# Substitutions in a minibinder against a HicB family antitoxin

The target is a type II toxin-antitoxin system HicB family antitoxin from Negativicutes.

Target sequence: MEKMAYPVIFEKENDGYFVTVPDLNINTQGENLPEAIMMARDLISLYILDNEEEGKKIALPNTVKFELSKGAILSYVDIDMASYRKKYGSKTVKKNCTIPAWLNNKAEELNINFSKTLQEALMKKIS

Starting binder: NPDKEELKKILEKFIAFLRRAAKKYGGSEKIFNNMKKYIVLIARMSKDKKIKESLLEVIDALEAKGQDVSEVRAVVEKAPVD

Predicted structure:
Amino acid sequence: MEKMAYPVIFEKENDGYFVTVPDLNINTQGENLPEAIMMARDLISLYILDNEEEGKKIALPNTVKFELSKGAILSYVDIDMASYRKKYGSKTVKKNCTIPAWLNNKAEELNINFSKTLQEALMKKIS
Amino acid sequence: NPDKEELKKILEKFIAFLRRAAKKYGGSEKIFNNMKKYIVLIARMSKDKKIKESLLEVIDALEAKGQDVSEVRAVVEKAPVD
Repeated sequence: MEKMAYPVIFEKENDGYFVTVPDLNINTQGENLPEAIMMARDLISLYILDNEEEGKKIALPNTVKFELSKGAILSYVDIDMASYRKKYGSKTVKKNCTIPAWLNNKAEELNINFSKTLQEALMKKIS
Repeated sequence: NPDKEELKKILEKFIAFLRRAAKKYGGSEKIFNNMKKYIVLIARMSKDKKIKESLLEVIDALEAKGQDVSEVRAVVEKAPVD
């Protein structure tokens, strides 16, 4: 799934906002609410990416009931994994495949990057 | 590489949080368990010796607070660097 929204709890503290992502059991903090939201998005996105690259399954947004302390803010934070995978994905695997000879010869003539082309096609399919 | 530099800046902000959290919440087992996931994430993604050293300092602070850091320390020490 390329796009998701995780519920995120923001609790005001003396030095900013403490952030909890209940479905993932991860925390962060921001000096103010906008920074806390950006930190949550980066943390969730990079946590998902790391687990994907390690072959681990990640809990999808699933929590619908929340026990909020007084003054806590609940908001959904949007996640678009396409950008984070493209920019920061680092693990690669080798795949053996076959293609028609005419296609191979044309692709080589045009100096097409087979790995990049395959990655772009797969990314489009999983969006 | 601008993308690698941007990632490094994000990870350094995560480390800043971890330093504060170790000091403020390091005695809480619940927060420690959440922090372990964060530490592992940073170690795997950074591939940077200085960031790895910063994580080991956070781990030392958590150990000083009484946490069992043996597993997370091993993961960080094994993490690759460029």

All structures and outcomes here come from a prediction model rather than measurement, so real binding may differ.

## Step 1: F14Y, K24R, I31T

In the starting binder, F14 rests against target M39, D42, L43 and L46, K24 forms a salt bridge with target E13, and I31 touches target F18.

The set is predicted to destabilize the complex, so the starting design remains the current lead. Y14 hydrogen-bonds to the target backbone but leaves L46, R24 switches to target D15, and T31 makes no lasting contact. Binder Y25 also loses target E13 and F18. The new polar contacts probably fail to repay the lost nonpolar ones.

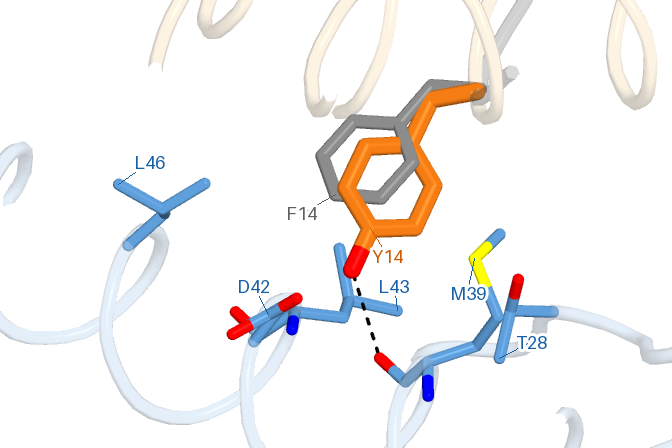
F14Y beside target T28, M39, D42, L43 and L46, with the old side chain gray, the new one orange and the target blue. Dashes in these pictures mark polar contacts in a single prediction; the text counts only contacts that most of the models share.

## Step 2: K13L, K37D, R44D

Binder K13 lies against target M39. K37 hydrogen-bonds to the backbone of target L24 and N25 and touches I26 and Y47, while R44 forms salt bridges with target D50 and E54.

This variant is a much poorer predicted binder, and the model cannot place it reliably. Aspartate cannot donate K37's hydrogen bonds, and at position 44 it would face like charges, so either could contribute.

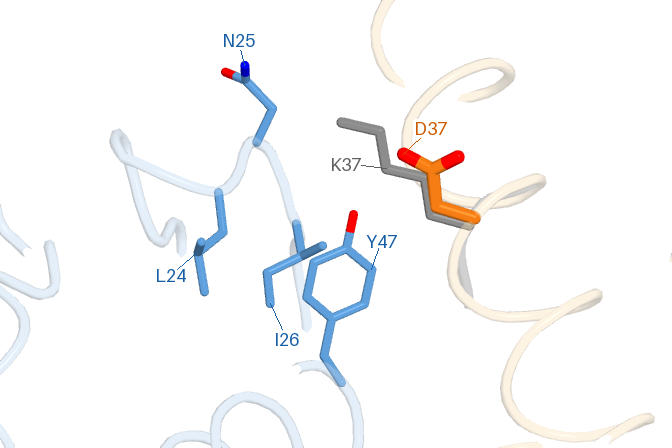
K37D laid onto the earlier design's pose, with target L24, N25, I26 and Y47.

## Step 3: D3H, R20W

Binder D3, in the N-terminal loop, touches target K87. R20, in the first helix, hydrogen-bonds to target Q29.

The pair is predicted to stabilize the complex, and both substitutions enter the current lead. H3 reaches target Y88 as well as K87, while W20 leans on target F18 and hydrogen-bonds to D15. Both rings may help by covering aromatic target surface, though their shares cannot be separated.

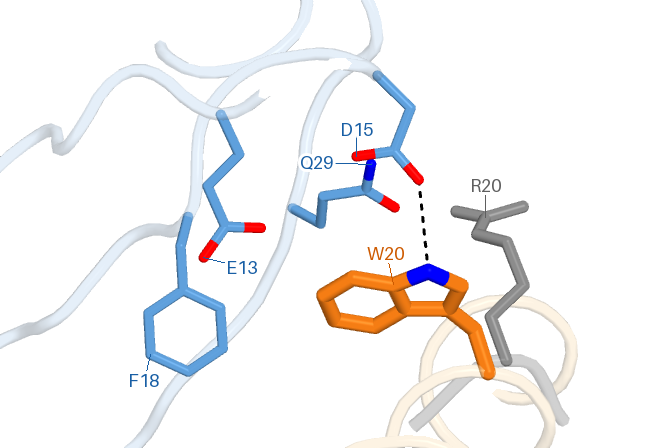
R20W with target E13, D15, F18 and Q29.

## Step 4: P2K, N33E

Binder P2 touches target M123, and N33, in the second helix, has no regular partner.

The prediction is essentially unchanged, and neither substitution is kept. Neither new side chain settles against the target, which suggests that the M123 contact is worth little.

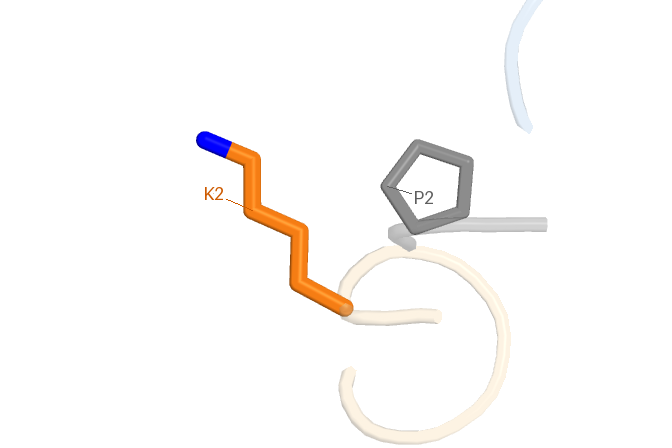
P2K with the old binder laid onto the new pose and no target residue close enough to draw.

## Step 5: L11V, K24N, R44Y

Binder L11 only grazes target L46. K24 pairs with target E13, and R44 with D50 and E54.

The variant comes out far behind in the prediction, with no dependable binding geometry. Removing positive charge opposite two acidic patches is a plausible cause, although the smaller valine could also disturb the binder's own core.

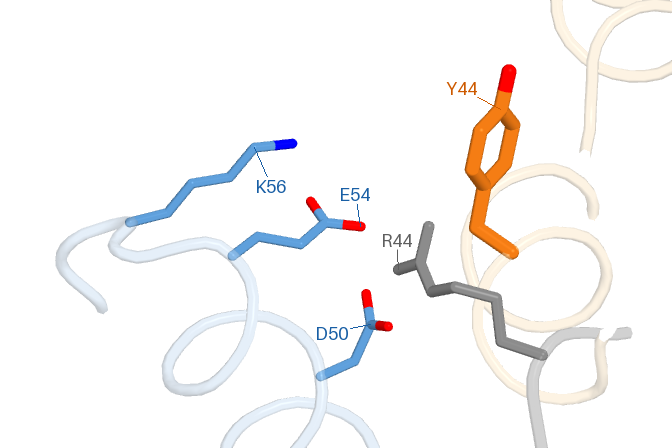
R44Y with target D50, E54 and K56.

## Step 6: P2R, E6Q, R44F

Besides P2's contact with target M123 and R44's with D50 and E54, this step involves binder E6, which forms a salt bridge with target K87 and hydrogen-bonds to Y88.

The combination is computed to be strongly unfavorable, and its placement is uncertain. Since position 2 tolerated lysine, neutralizing E6 and R44 is the likelier problem.

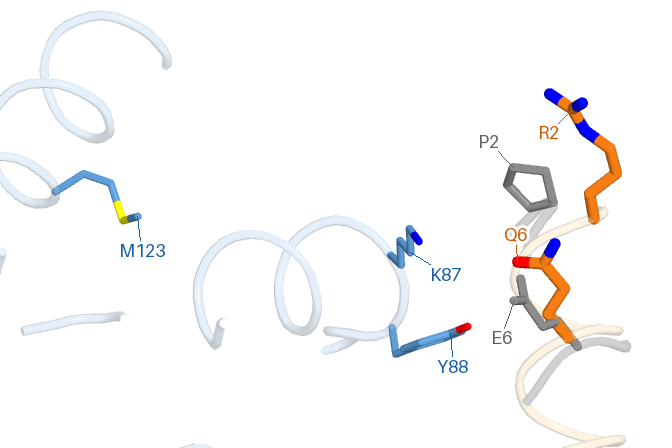
E6Q and P2R with target K87, Y88 and M123.

## Step 7: H3D, I10H

Binder H3 touches target K87 and Y88, and I10 sits against target D42 and Y88.

These substitutions are expected to hurt badly, and no trustworthy complex emerges. Aspartate at position 3 was workable in the starting design, so suspicion falls mainly on I10H, which puts a polar ring where a branched hydrocarbon fits.

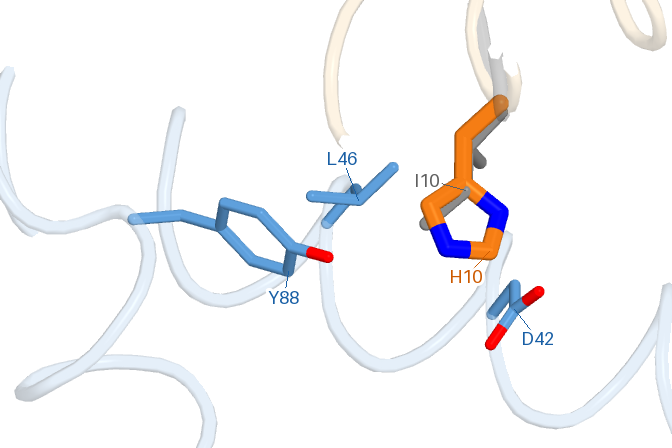
I10H with target D42, L46 and Y88.

## Step 8: F14I, F17L, Y25F

Binder F14 covers the target helix from M39 to L46. F17 lies across target strand residues F18, N27, T28 and Q29, and Y25 touches F18 and hydrogen-bonds to E13.

The result is a far poorer predicted binder. I14 keeps only target M39, L17 shifts to Q29 and M39, and F25 just brushes Q29. Binder W20 loses its D15 and F18 contacts too. The smaller side chains probably cannot fill the space the two phenylalanines occupy, and F25 lacks the hydroxyl for E13.

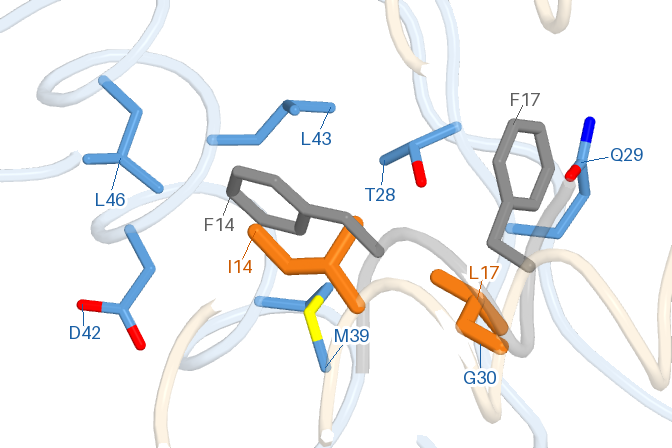
F17L and F14I with target T28, Q29, G30, M39, D42, L43 and L46.

## Step 9: Y25N, R44L

Binder Y25 engages target E13 and F18, while R44 engages D50 and E54 at the other side of the interface.

The pair comes out behind in the prediction. Neither N25 nor L44 holds on to the target, presumably because asparagine is too short and leucine has no charge. A new salt bridge from binder K13 to target E35 does not make up the difference.

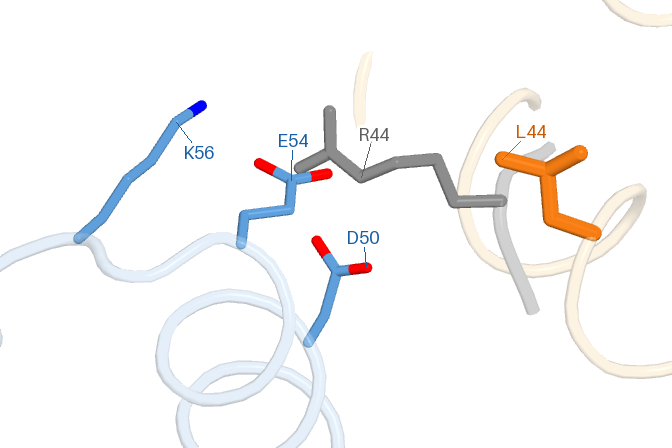
R44L with target D50, E54 and K56.

## Step 10: E6D, F14M

Binder E6 reaches target K87 and Y88, and F14 contacts target M39, D42, L43 and L46.

Together the substitutions are computed to be unfavorable. D6 keeps the charge but loses the salt bridge and hydrogen bond, apparently for lack of reach. M14 retains much of the old footprint but misses target M39, so both may cost something.

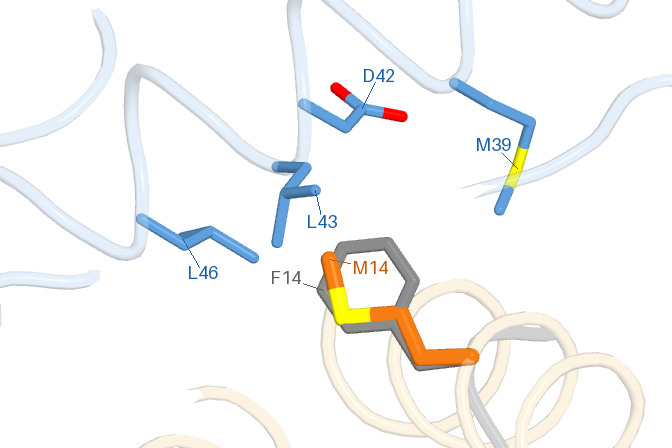
F14M with target M39, D42, L43 and L46.

## Step 11: F14V, R44K

Binder F14 spans the target's M39 to L46 patch, and R44 pairs with target D50 and E54.

This variant is predicted to destabilize the complex severely. K44 preserves the salt bridges, whereas V14 touches only target L43. That points toward lost bulk at position 14, without proving that lysine equals arginine.

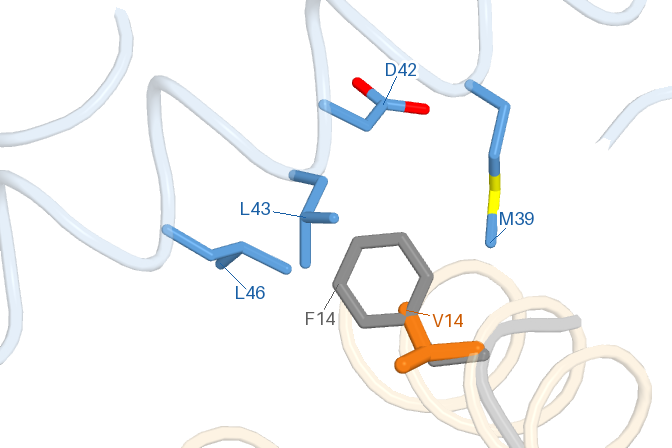
F14V with target M39, D42, L43 and L46.

## Step 12: E6D, K30R, R44Y

Binder E6 and R44 form salt bridges with target K87 and the D50/E54 pair, respectively. K30 has no consistent target contact.

The prediction puts this set far behind the current lead. D6 merely skims target Y88, and R30 and Y44 find no stable partners. Losing charge pairing in both regions probably accounts for much of the drop.

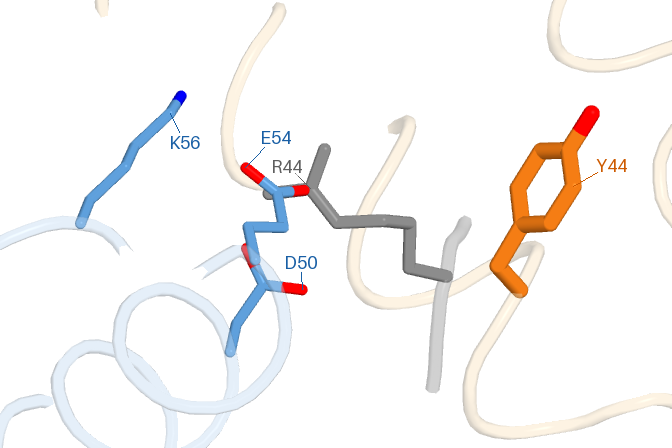
R44Y with target D50, E54 and K56.

## Step 13: K13I, N34V, R44Y

Binder K13 touches target M39, and R44 pairs with D50 and E54. N34 sits by target N25 and I26 and hydrogen-bonds to N27.

The trio is expected to hurt considerably, and the model finds no convincing arrangement. Valine cannot make N34's side-chain hydrogen bond and tyrosine cannot replace R44's charge, but neither effect is isolated.

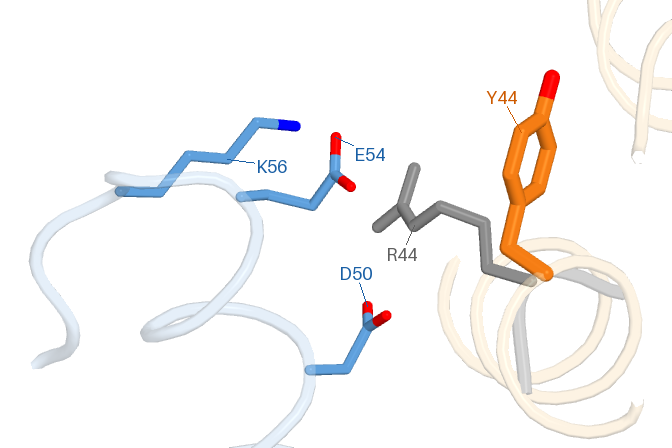
R44Y laid onto the earlier design's pose, with target D50, E54 and K56.

## Step 14: K13R, S28D, Y38L

Binder K13 rests on target M39, and S28 sits in a loop without a regular partner. Y38 contacts target N27, T28 and L43 and hydrogen-bonds to T28.

This is a much better predicted binder, and all three substitutions join the current lead. R13 keeps M39 and adds a salt bridge with target E35. D28 stays unengaged, and L38 only brushes target N27 and L43. The salt bridge may help, and removing tyrosine may ease crowding, but the contacts alone do not explain so large a gain.

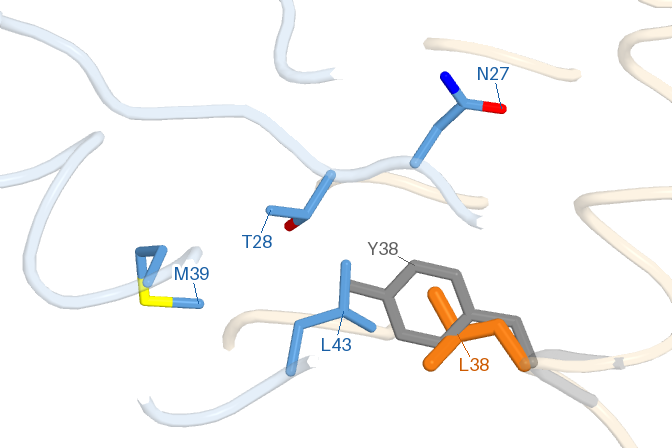
Y38L with target N27, T28, M39 and L43.

## Step 15: W20R, L38G

Binder W20 now covers target E13, D15, F18 and Q29 and hydrogen-bonds to D15. L38 makes only light contact with target N27 and L43.

The variant comes out level in the prediction and is not carried forward. R20 hydrogen-bonds to target Q29, and G38 contributes no steady contact. Unless the effects cancel, neither tryptophan at 20 nor bulk at 38 seems essential here.

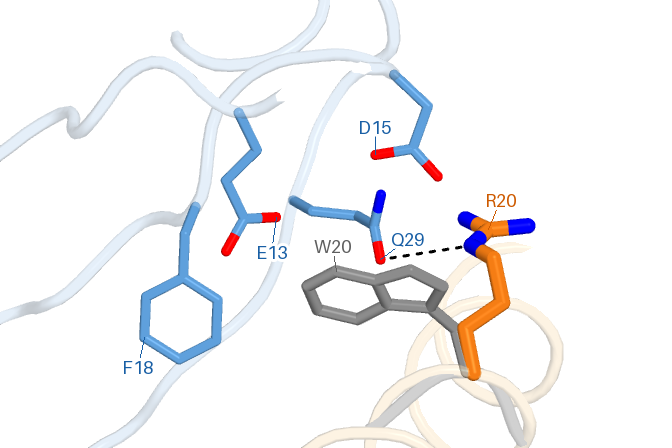
W20R with target E13, D15, F18 and Q29.

## Step 16: F17Y, L38Y, L41E

Binder F17 lies over target F18, N27, T28 and Q29, and L38 skims N27 and L43. L41 nestles against target L46, Y47 and D50.

The set is computed to be highly unfavorable. Y17 loses target F18, Y38 hydrogen-bonds to the N27 backbone, and E41 leaves L46 while bringing negative charge close to D50. Binder R13 also trades target E35 for D42. An acid in a largely nonpolar site beside another acid is a likely liability, though reversing Y38L may matter too.

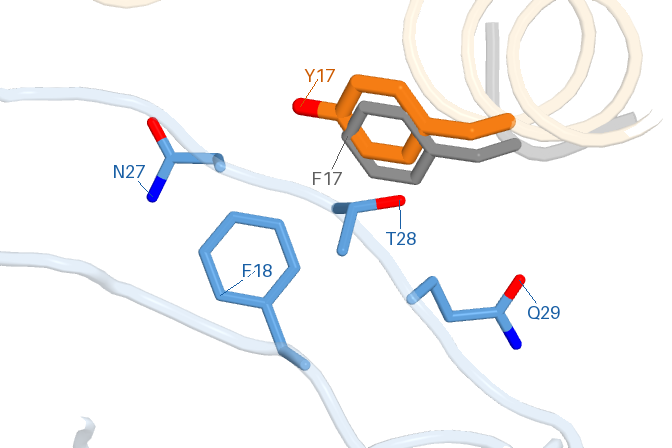
F17Y with target F18, N27, T28 and Q29.

## Step 17: F14W, K24G, R44E

In the current lead, F14 contacts target T28, M39, D42 and L43. K24 pairs with target E13, and R44 with D50 and E54.

These substitutions are predicted to destabilize the complex greatly. W14 shifts toward target L46 and away from T28 and M39, G24 loses the salt bridge, and E44 faces the acidic D50 and E54. Binder Y25 also disengages. Charge repulsion probably compounds the lost contacts.

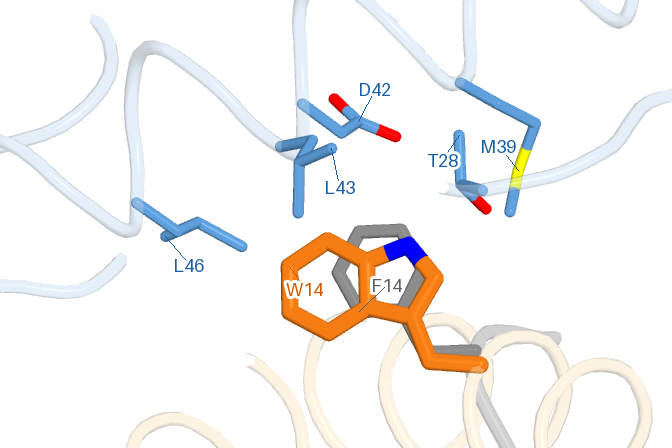
F14W with target T28, M39, D42, L43 and L46.

## Step 18: N34H, L41G

Binder N34 touches target N25, I26 and N27 and hydrogen-bonds to N27. L41 contacts target L46, Y47 and D50.

The pair is expected to hurt and is not kept. H34 reproduces the asparagine's contacts, but G41 hardly reaches the target, and binder M45 loses target L49. Glycine is the likelier cause, since it removes nonpolar surface and tends to loosen helices.

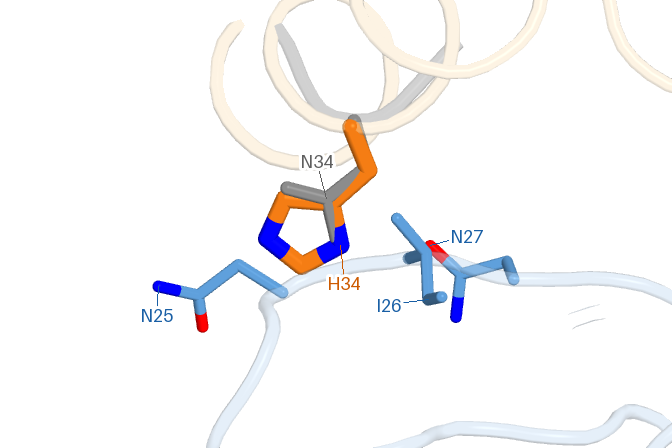
N34H with target N25, I26 and N27.

## What the predictions favor

The best design overall comes from step 14. It carries D3H, K13R, R20W, S28D and Y38L, and is a far better predicted binder than the starting design, with a confidently modelled interface.

Final binder: NPHKEELKKILERFIAFLRWAAKKYGGDEKIFNNMKKLIVLIARMSKDKKIKESLLEVIDALEAKGQDVSEVRAVVEKAPVD

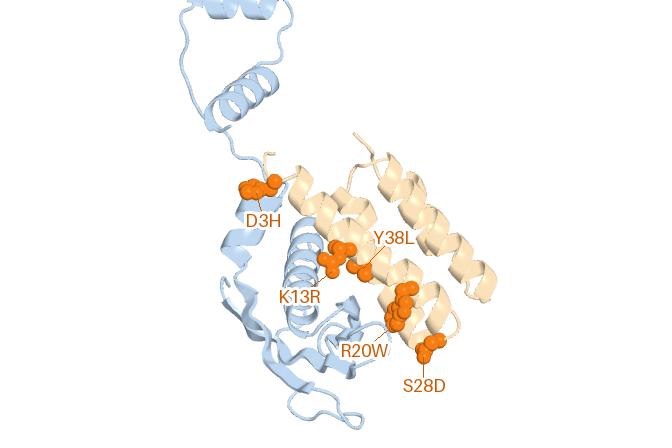
The final complex, with the target pale blue, the binder pale orange and side chains that differ from the start as orange spheres.

The predictions favor a nonpolar center. Binder F14 and F17 cover the target's M39/L43 patch and neighboring strands, I10 sits by target D42 and Y88, and L41 lies against target L46 and Y47. L7 and M45 also meet target L46, though neither was varied. Every variant replacing F14 falls behind, whether the new side chain is smaller or larger.

Around that center, the predictions favor long, complementary charges: binder E6 toward target K87, R13 toward E35, K24 toward E13, and R44 toward D50 and E54. Binder Y25, N34 and K37 supply hydrogen bonds to target E13, N27 and the L24 backbone, respectively. Positions 2, 20 and 33 look more permissive, and position 38 appears to do well with leucine or even glycine.

The changes to avoid are shortening E6, shrinking the central hydrophobic residues or making them polar, removing the positive charge at 44, and placing acids near target D50 and E54. Because every step combines substitutions, these preferences are inferences from patterns across the predictions.